# Nanobody substitutions against an archaeal Sm domain-containing protein

The starting design was a 124-residue nanobody (VHH) directed at an archaeal Sm domain-containing protein. All structures and outcomes here were computed, and remain plausible but untested predictions.

Target: MERRNYQQGRPNRPIDYLKNSINKVILIKVKRNRLFRGMLMGFDEHLNLYLEGTSQLFEYMDEDGAIKEEHEDLGNIVVRGDNVIFVNLH

Starting nanobody: QVQLVESGGGLVQAGGSLRLSCAASERIDSFQAMGWFRQAPGKEREFVAAIILRVDYTDYADSVKGRFTISRDNNKNTISLQMNSLKPEDTAVYYCAAAREVEIPSREEEYDHWGQGTQVTVSS

Predicted starting complex, target first:
């Protein structure tokens, strides 16, 4: 039993936030300035993340100086837990 | 060195089924992923299916979804590919592959170890 029963619909621990994001699109920042967006299908005890429909997002400056975003579709991927810097659940 | 040995290939009529097996020389739980790739004559080798062994998560090429099923058997130290509703375009040499670490299971460059292949021929 967790310490606060009234928070049953709200996560108490970091892993609870991840469990609540299964089947949802998430944004993941990993090492070497890589950014992924995809649907979280699961994770293991090492916090490797299993994503579907995944894109890697890139930012660049066009010839007019505007910041643009491109993406590369990667499909189904594994994100190693030791590479994850943060996860945005929006 | 890791050895992967495919078996179960053969000649089958269209609409038929085959089951491929791949035996590994070490415990398959030492790999993050194992999978199947295929190469038809004159074509590039292409992804067929993969399994993420710690969680049994599976990935399939669009051309085989719903017809092929990848599975594993830790006791026999094998993975298998059940191929149903076979079509002439499934004719190829099928290769088993294994990776200790993987990011994109559908990309052949991710795989460190490969079998010698088994021929599957589907006649009309």
């Amino acid at each position: 039993m967790e310490r606060r029963n009234y928070q049953q619909g709200r996560p108490n621990r970091p892993i609870d936030y991840l469990k609540n994001s299964i089947n949802k699109v998430i944004l993941i920042k990993v090492k070497r300035n890589r950014l992924f967006r995809g649907m979280l299908m699961g994770f293991d005890e090492h916090l490797n993340l299993y994503l579907e429909g995944t894109s890697q997002l890139f930012e660049y400056m066009d010839e007019d100086g505007a910041i643009k975003e491109e993406h590369e579709d990667l499909g189904n991927i594994v994100v190693r837990g030791d590479n994850v810097i943060f996860v945005n659940l929006h | 060195q890791v050895q992967l040995v495919e078996s179960g290939g053969g000649l089958v009529q269209a609409g038929g089924s085959l089951r491929l097996s791949c035996a590994a020389s070490e415990r398959i739980d030492s790999f993050q992923a194992m999978g199947w790739f295929r190469q038809a004559p004159g074509k590039e080798r292409e992804f067929v299916a993969a399994i993420i062994l710690r969680v049994d998560y599976t990935d399939y090429a669009d051309s085989v979804k719903g017809r092929f099923t990848i599975s594993r058997d830790n006791n026999k130290n094998t993975i298998s590919l059940q191929m149903n509703s076979l079509k002439p375009e499934d004719t190829a040499v099928y290769y088993c592959a294994a990776a200790r670490e993987v990011e994109i299971p559908s990309r052949e460059e991710e795989y460190d170890h490969w079998g010698q292949g088994t021929q599957v021929t589907v006649s009309s």

Numbering runs sequentially along each chain, without an antibody scheme.

The nanobody engaged the target through CDR2 and CDR3. In CDR2, Ile52, Val55 and Tyr57 covered a patch formed by target Met41, Tyr50, Glu52 and Val78, while Arg54 and Asp59 hydrogen-bonded to target His46 and Asn76, respectively. In CDR3, Ile104 rested on target Leu74, and Glu101, Glu103 and Arg107 formed salt bridges with target Arg80, Arg34 and Glu72, in that order.

Each mutant was made from, and compared with, the incumbent, meaning the best design so far.

## E103Y

E103Y in CDR3 gave a predicted loss. Glu103 had paired with target Arg34 and hydrogen-bonded backbone to backbone with target Val78. The tyrosine mutant could not be placed reliably, perhaps because a neutral ring cannot replace the charge pair.

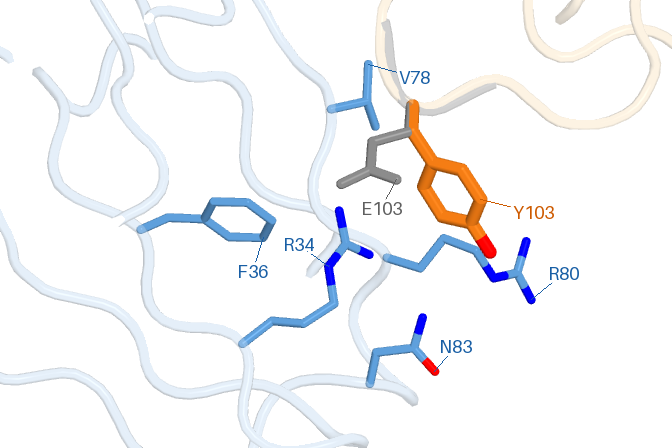
E103Y overlaid on the earlier pose near target Arg34 and Val78, with the old side chain gray, the new one orange and target residues blue. Here and below, any dashes link polar atoms that lie close in one sampled model; only those that persist from model to model count as bonds in the text.

## S106K

With S106K in CDR3, the modelled interaction got stronger. Ser106 had made no consistent contact, whereas lysine hydrogen-bonded to the backbone of target Asp73 and lay against Leu74. Its long chain probably provided both reach and a nonpolar surface.

Elsewhere, binder Glu103 met target Phe36, the backbone of binder Thr58 bonded to target Asn76, and binder Asp59 shifted its hydrogen bond to that asparagine's backbone. Binder Tyr57 lost contact with target Glu52. This mutant became the incumbent.

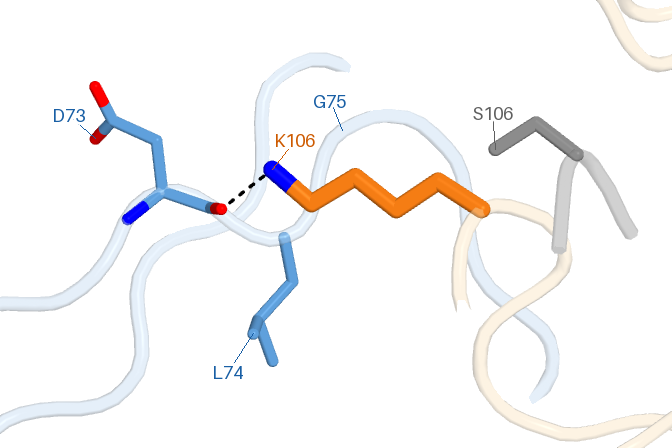
S106K beside target Asp73, Leu74 and Gly75.

## P105Y

P105Y in CDR3 was predicted to be very harmful. Pro105 had only grazed target Asn76 and Ile77, so its contacts explain little. The mutant's placement was uncertain, possibly because proline had held the loop in shape.

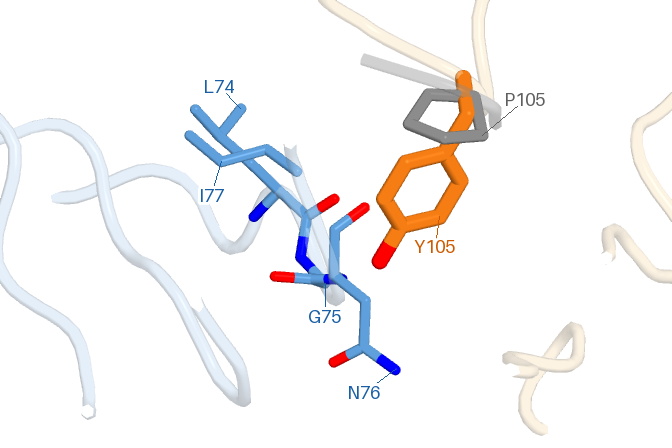
P105Y overlaid on the earlier pose near target Asn76 and Ile77.

## I52L

I52L in CDR2 brought a large predicted loss. Ile52 had nestled among target Tyr50, Asn76, Ile77 and Val78, and leucine yielded no dependable binding mode. The two are isomers, which suggests that shape mattered here.

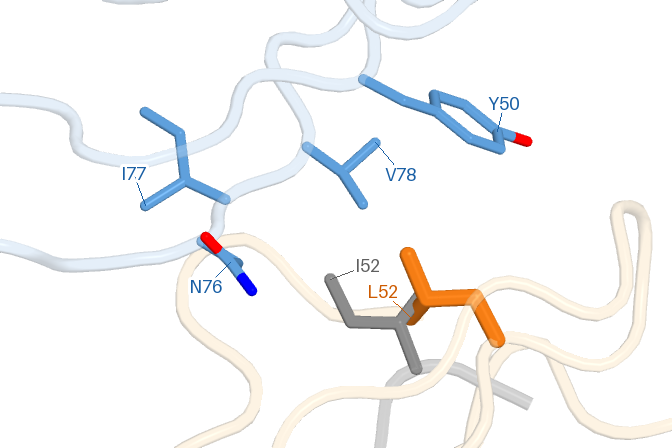
I52L among target Tyr50, Asn76, Ile77 and Val78.

## I52V

The modelled interaction weakened with I52V, and again no trustworthy arrangement emerged. Valine keeps isoleucine's branch near the backbone but is one carbon shorter, so it may have underfilled the space by target Tyr50 and Val78.

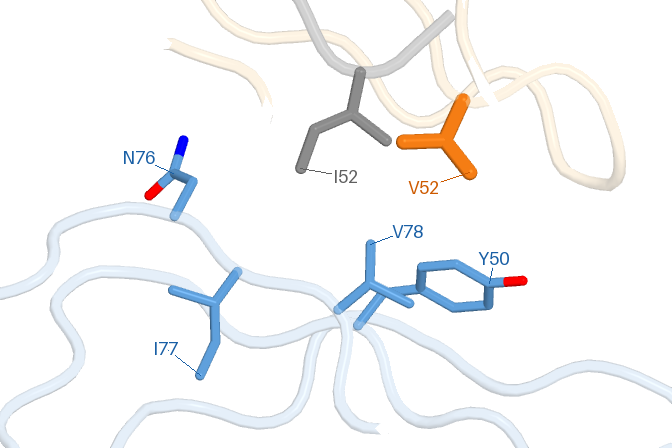
I52V among target Tyr50, Asn76, Ile77 and Val78.

## K106I

K106I caused a large predicted loss, leaving the binder's position unresolved. Isoleucine lacks the reach and the amino group that probably let lysine bond to the backbone of target Asp73.

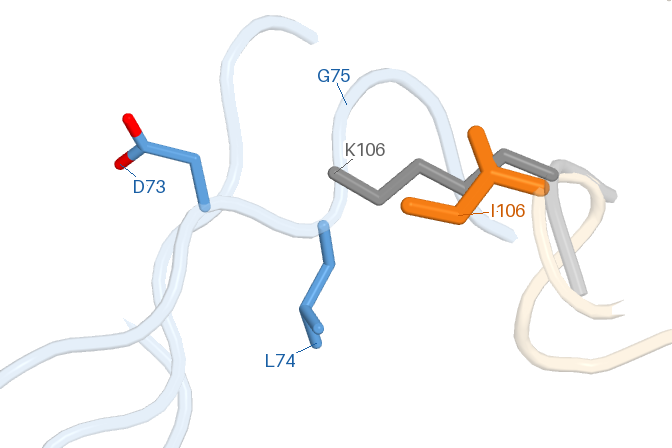
K106I overlaid on the earlier pose near target Asp73 and Leu74.

## T58S

T58S in CDR2 made the modelled interaction much weaker, with no reliable docking. Thr58 had bonded to target Asn76 through its backbone, which serine shares, so that contact does not explain the result. Threonine's branched side chain may have steadied the local backbone.

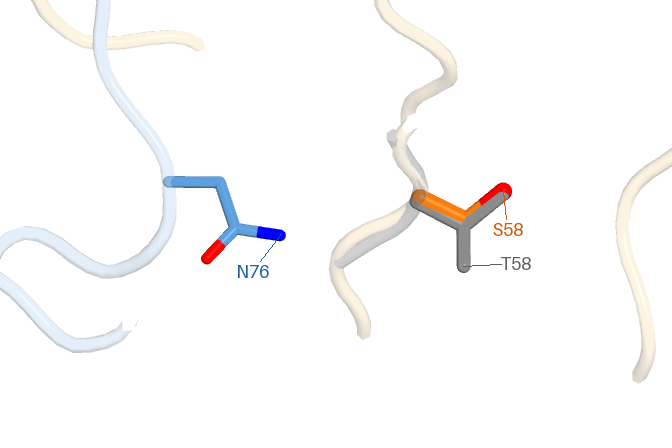
T58S overlaid on the earlier pose near target Asn76.

## E103Y with Lys106 present

Repeated on the Lys106 incumbent, E103Y was predicted to be very harmful. Glu103 now touched target Phe36 as well as Arg34 and Val78. Even with that aromatic neighbor available, the tyrosine mutant found no convincing fit, again suggesting a need for the negative charge.

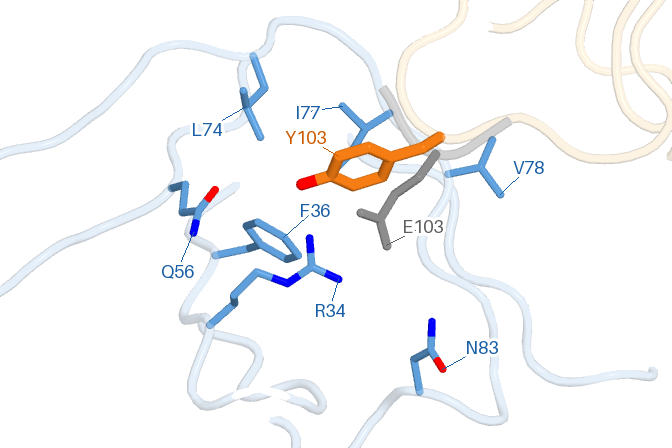
E103Y near target Arg34, Phe36 and Val78.

## R54K

R54K in CDR2 produced a predicted gain. In the incumbent, Arg54 had leaned on target Asp44 and formed salt bridges with Asp44 and Glu45. Lysine kept the charge pairing without the close packing. The contacts do not explain the gain, though a slimmer cation may suit this acidic spot. Lys54 was carried forward.

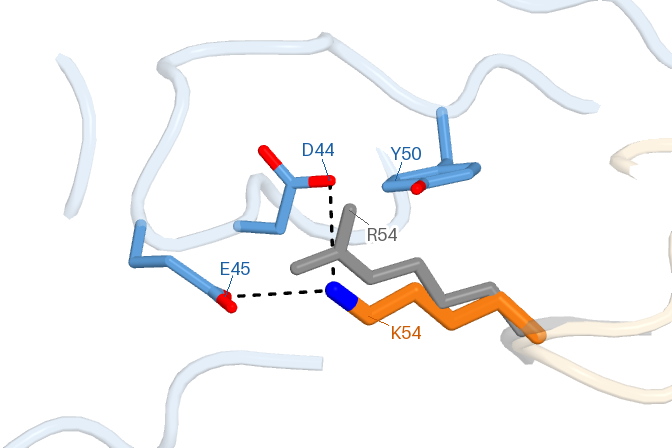
R54K beside target Asp44, Glu45 and Tyr50.

## Y57M

Y57M in CDR2 was predicted to be helpful. Tyr57 had touched target Met41 and Asn76, and methionine retained these while also reaching Tyr50 and Glu52. A flexible, nonpolar chain probably followed this surface better than a rigid ring. The new incumbent carried Lys54, Met57 and Lys106.

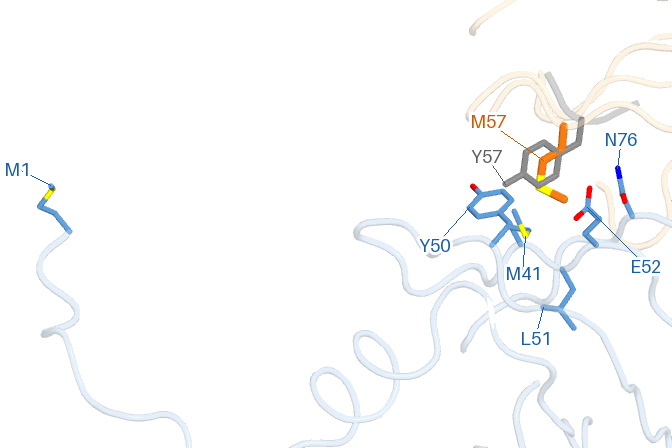
Y57M among target Met41, Tyr50, Glu52 and Asn76.

## I104D

A large predicted loss followed I104D in CDR3. Ile104 had rested on target Leu74 and Ile77, but aspartate reached only Ile77, and its charge probably suited this oily patch poorly. Binder Asp59 also let go of target Asn76, and binder Lys54 of target Glu45. New contacts from binder Met57 to target Leu51 and from binder Lys106 to the target Leu74 backbone did not compensate.

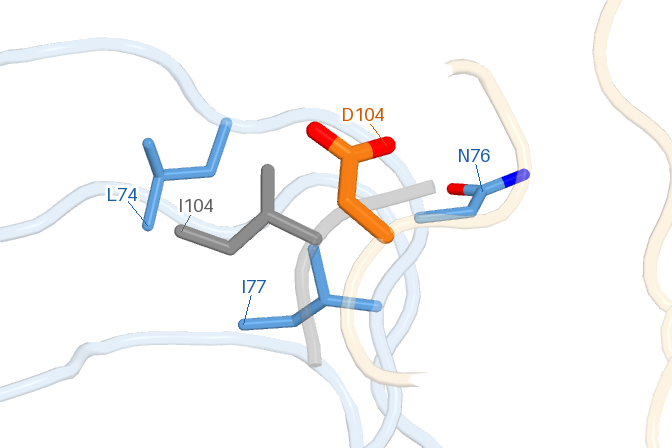
I104D near target Leu74, Asn76 and Ile77.

## T58V

T58V was predicted to be harmless, with essentially no change. The backbone hydrogen bond to target Asn76 survived. Valine has threonine's shape without its hydroxyl, while serine has the hydroxyl without the branch, so branching appeared to be what counted. The incumbent kept Thr58.

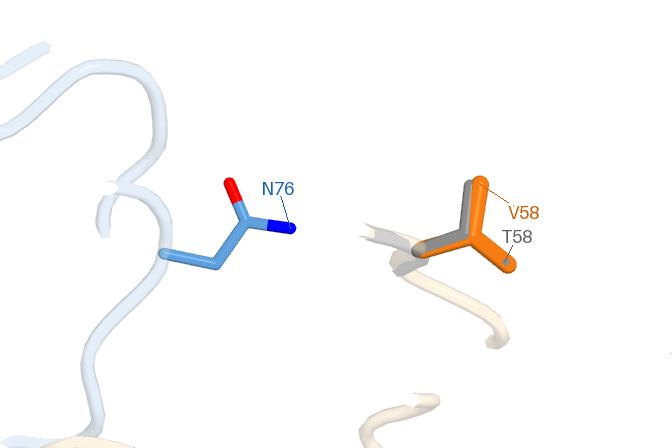
T58V beside target Asn76.

## I104F

With I104F, the modelled interaction became far weaker. Phenylalanine still touched target Leu74 and Ile77, and binder Met57 gained target Leu51. However, binder Lys106 lost its hold on target Asp73 and Leu74, and binder Lys54 its bridge to target Glu45. The larger ring may have displaced its neighbors, so hydrophobicity alone seemed insufficient.

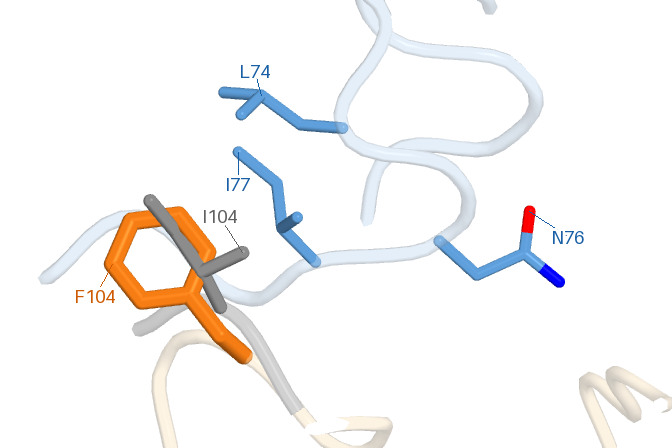
I104F near target Leu74, Asn76 and Ile77.

## I52R

I52R was predicted to do severe harm, and the complex could not be modelled with confidence. A long, charged side chain probably could not occupy isoleucine's place against target Tyr50, Asn76 and Val78, consistent with the tight fit that leucine and valine had suggested.

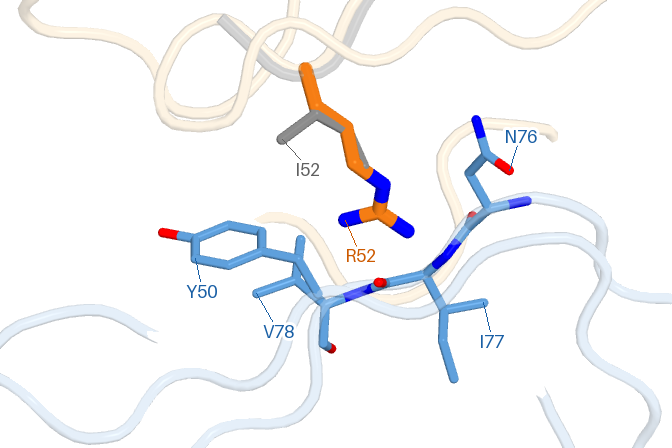
I52R overlaid on the earlier pose near target Tyr50, Asn76 and Val78.

## E101Y

E101Y in CDR3 left the modelled interaction about the same. Glu101 had formed a salt bridge with target Arg80, which tyrosine merely brushed. That bridge apparently contributed little, and the incumbent was retained.

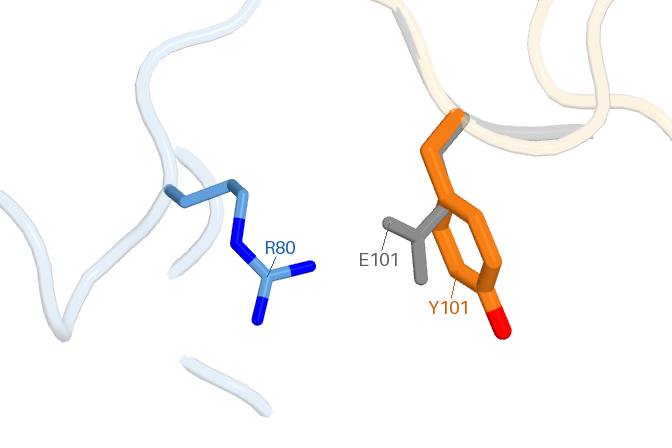
E101Y beside target Arg80.

## D59L

D59L in CDR2 led to a large predicted loss. Asp59 had touched target Asn76 and hydrogen-bonded to its backbone. Leucine lay against target Gly75 and Asn76, but its side chain could not supply that bond, a likely cause of the loss. Binder Met57 also lost target Glu52.

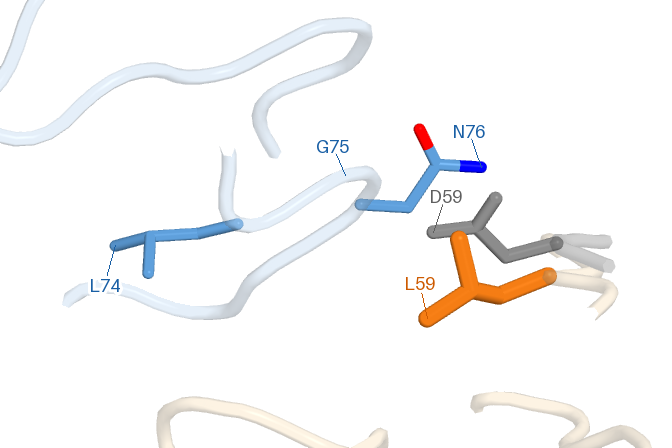
D59L near target Leu74, Gly75 and Asn76.

## The resulting design

The best design combined S106K, R54K and Y57M. It had a confidently modelled interface and a large predicted gain over the start.

Final nanobody: QVQLVESGGGLVQAGGSLRLSCAASERIDSFQAMGWFRQAPGKEREFVAAIILKVDMTDYADSVKGRFTISRDNNKNTISLQMNSLKPEDTAVYYCAAAREVEIPKREEEYDHWGQGTQVTVSS

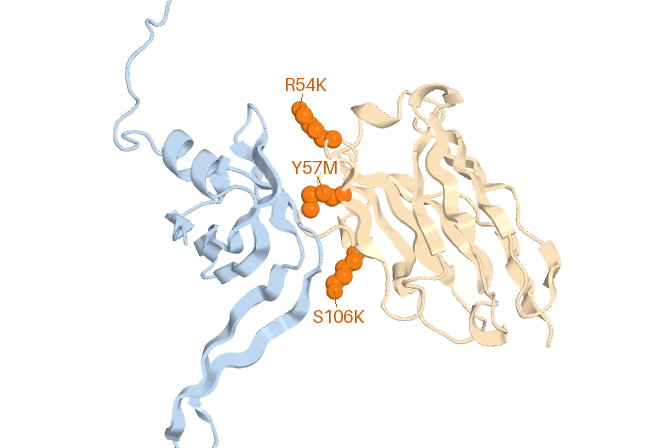
The whole final complex, with the target pale blue, the binder pale orange and side chains that differ from the start as orange spheres.

## What this target wants from a binder

The predictions favored close-fitting nonpolar side chains: isoleucine at binder position 52 against target Tyr50 and Val78, isoleucine at 104 against target Leu74 and Ile77, and methionine at 57 across target Met41 and Tyr50.

Around these, they favored Glu103 opposite target Arg34, Lys54 near target Glu45, and Lys106 and Asp59 reaching the target backbone at Asp73 and Asn76, respectively. Proline at 105 and threonine or valine at 58 were preferred, possibly for backbone shape. Position 101 tolerated losing its charge.

The changes to avoid, according to the predictions, were reshaping Ile52, putting a charge or a ring at 104, removing the branch at 58, replacing Pro105 with tyrosine, and trading the charged side chains at 59, 103 or 106 for hydrophobic or aromatic ones.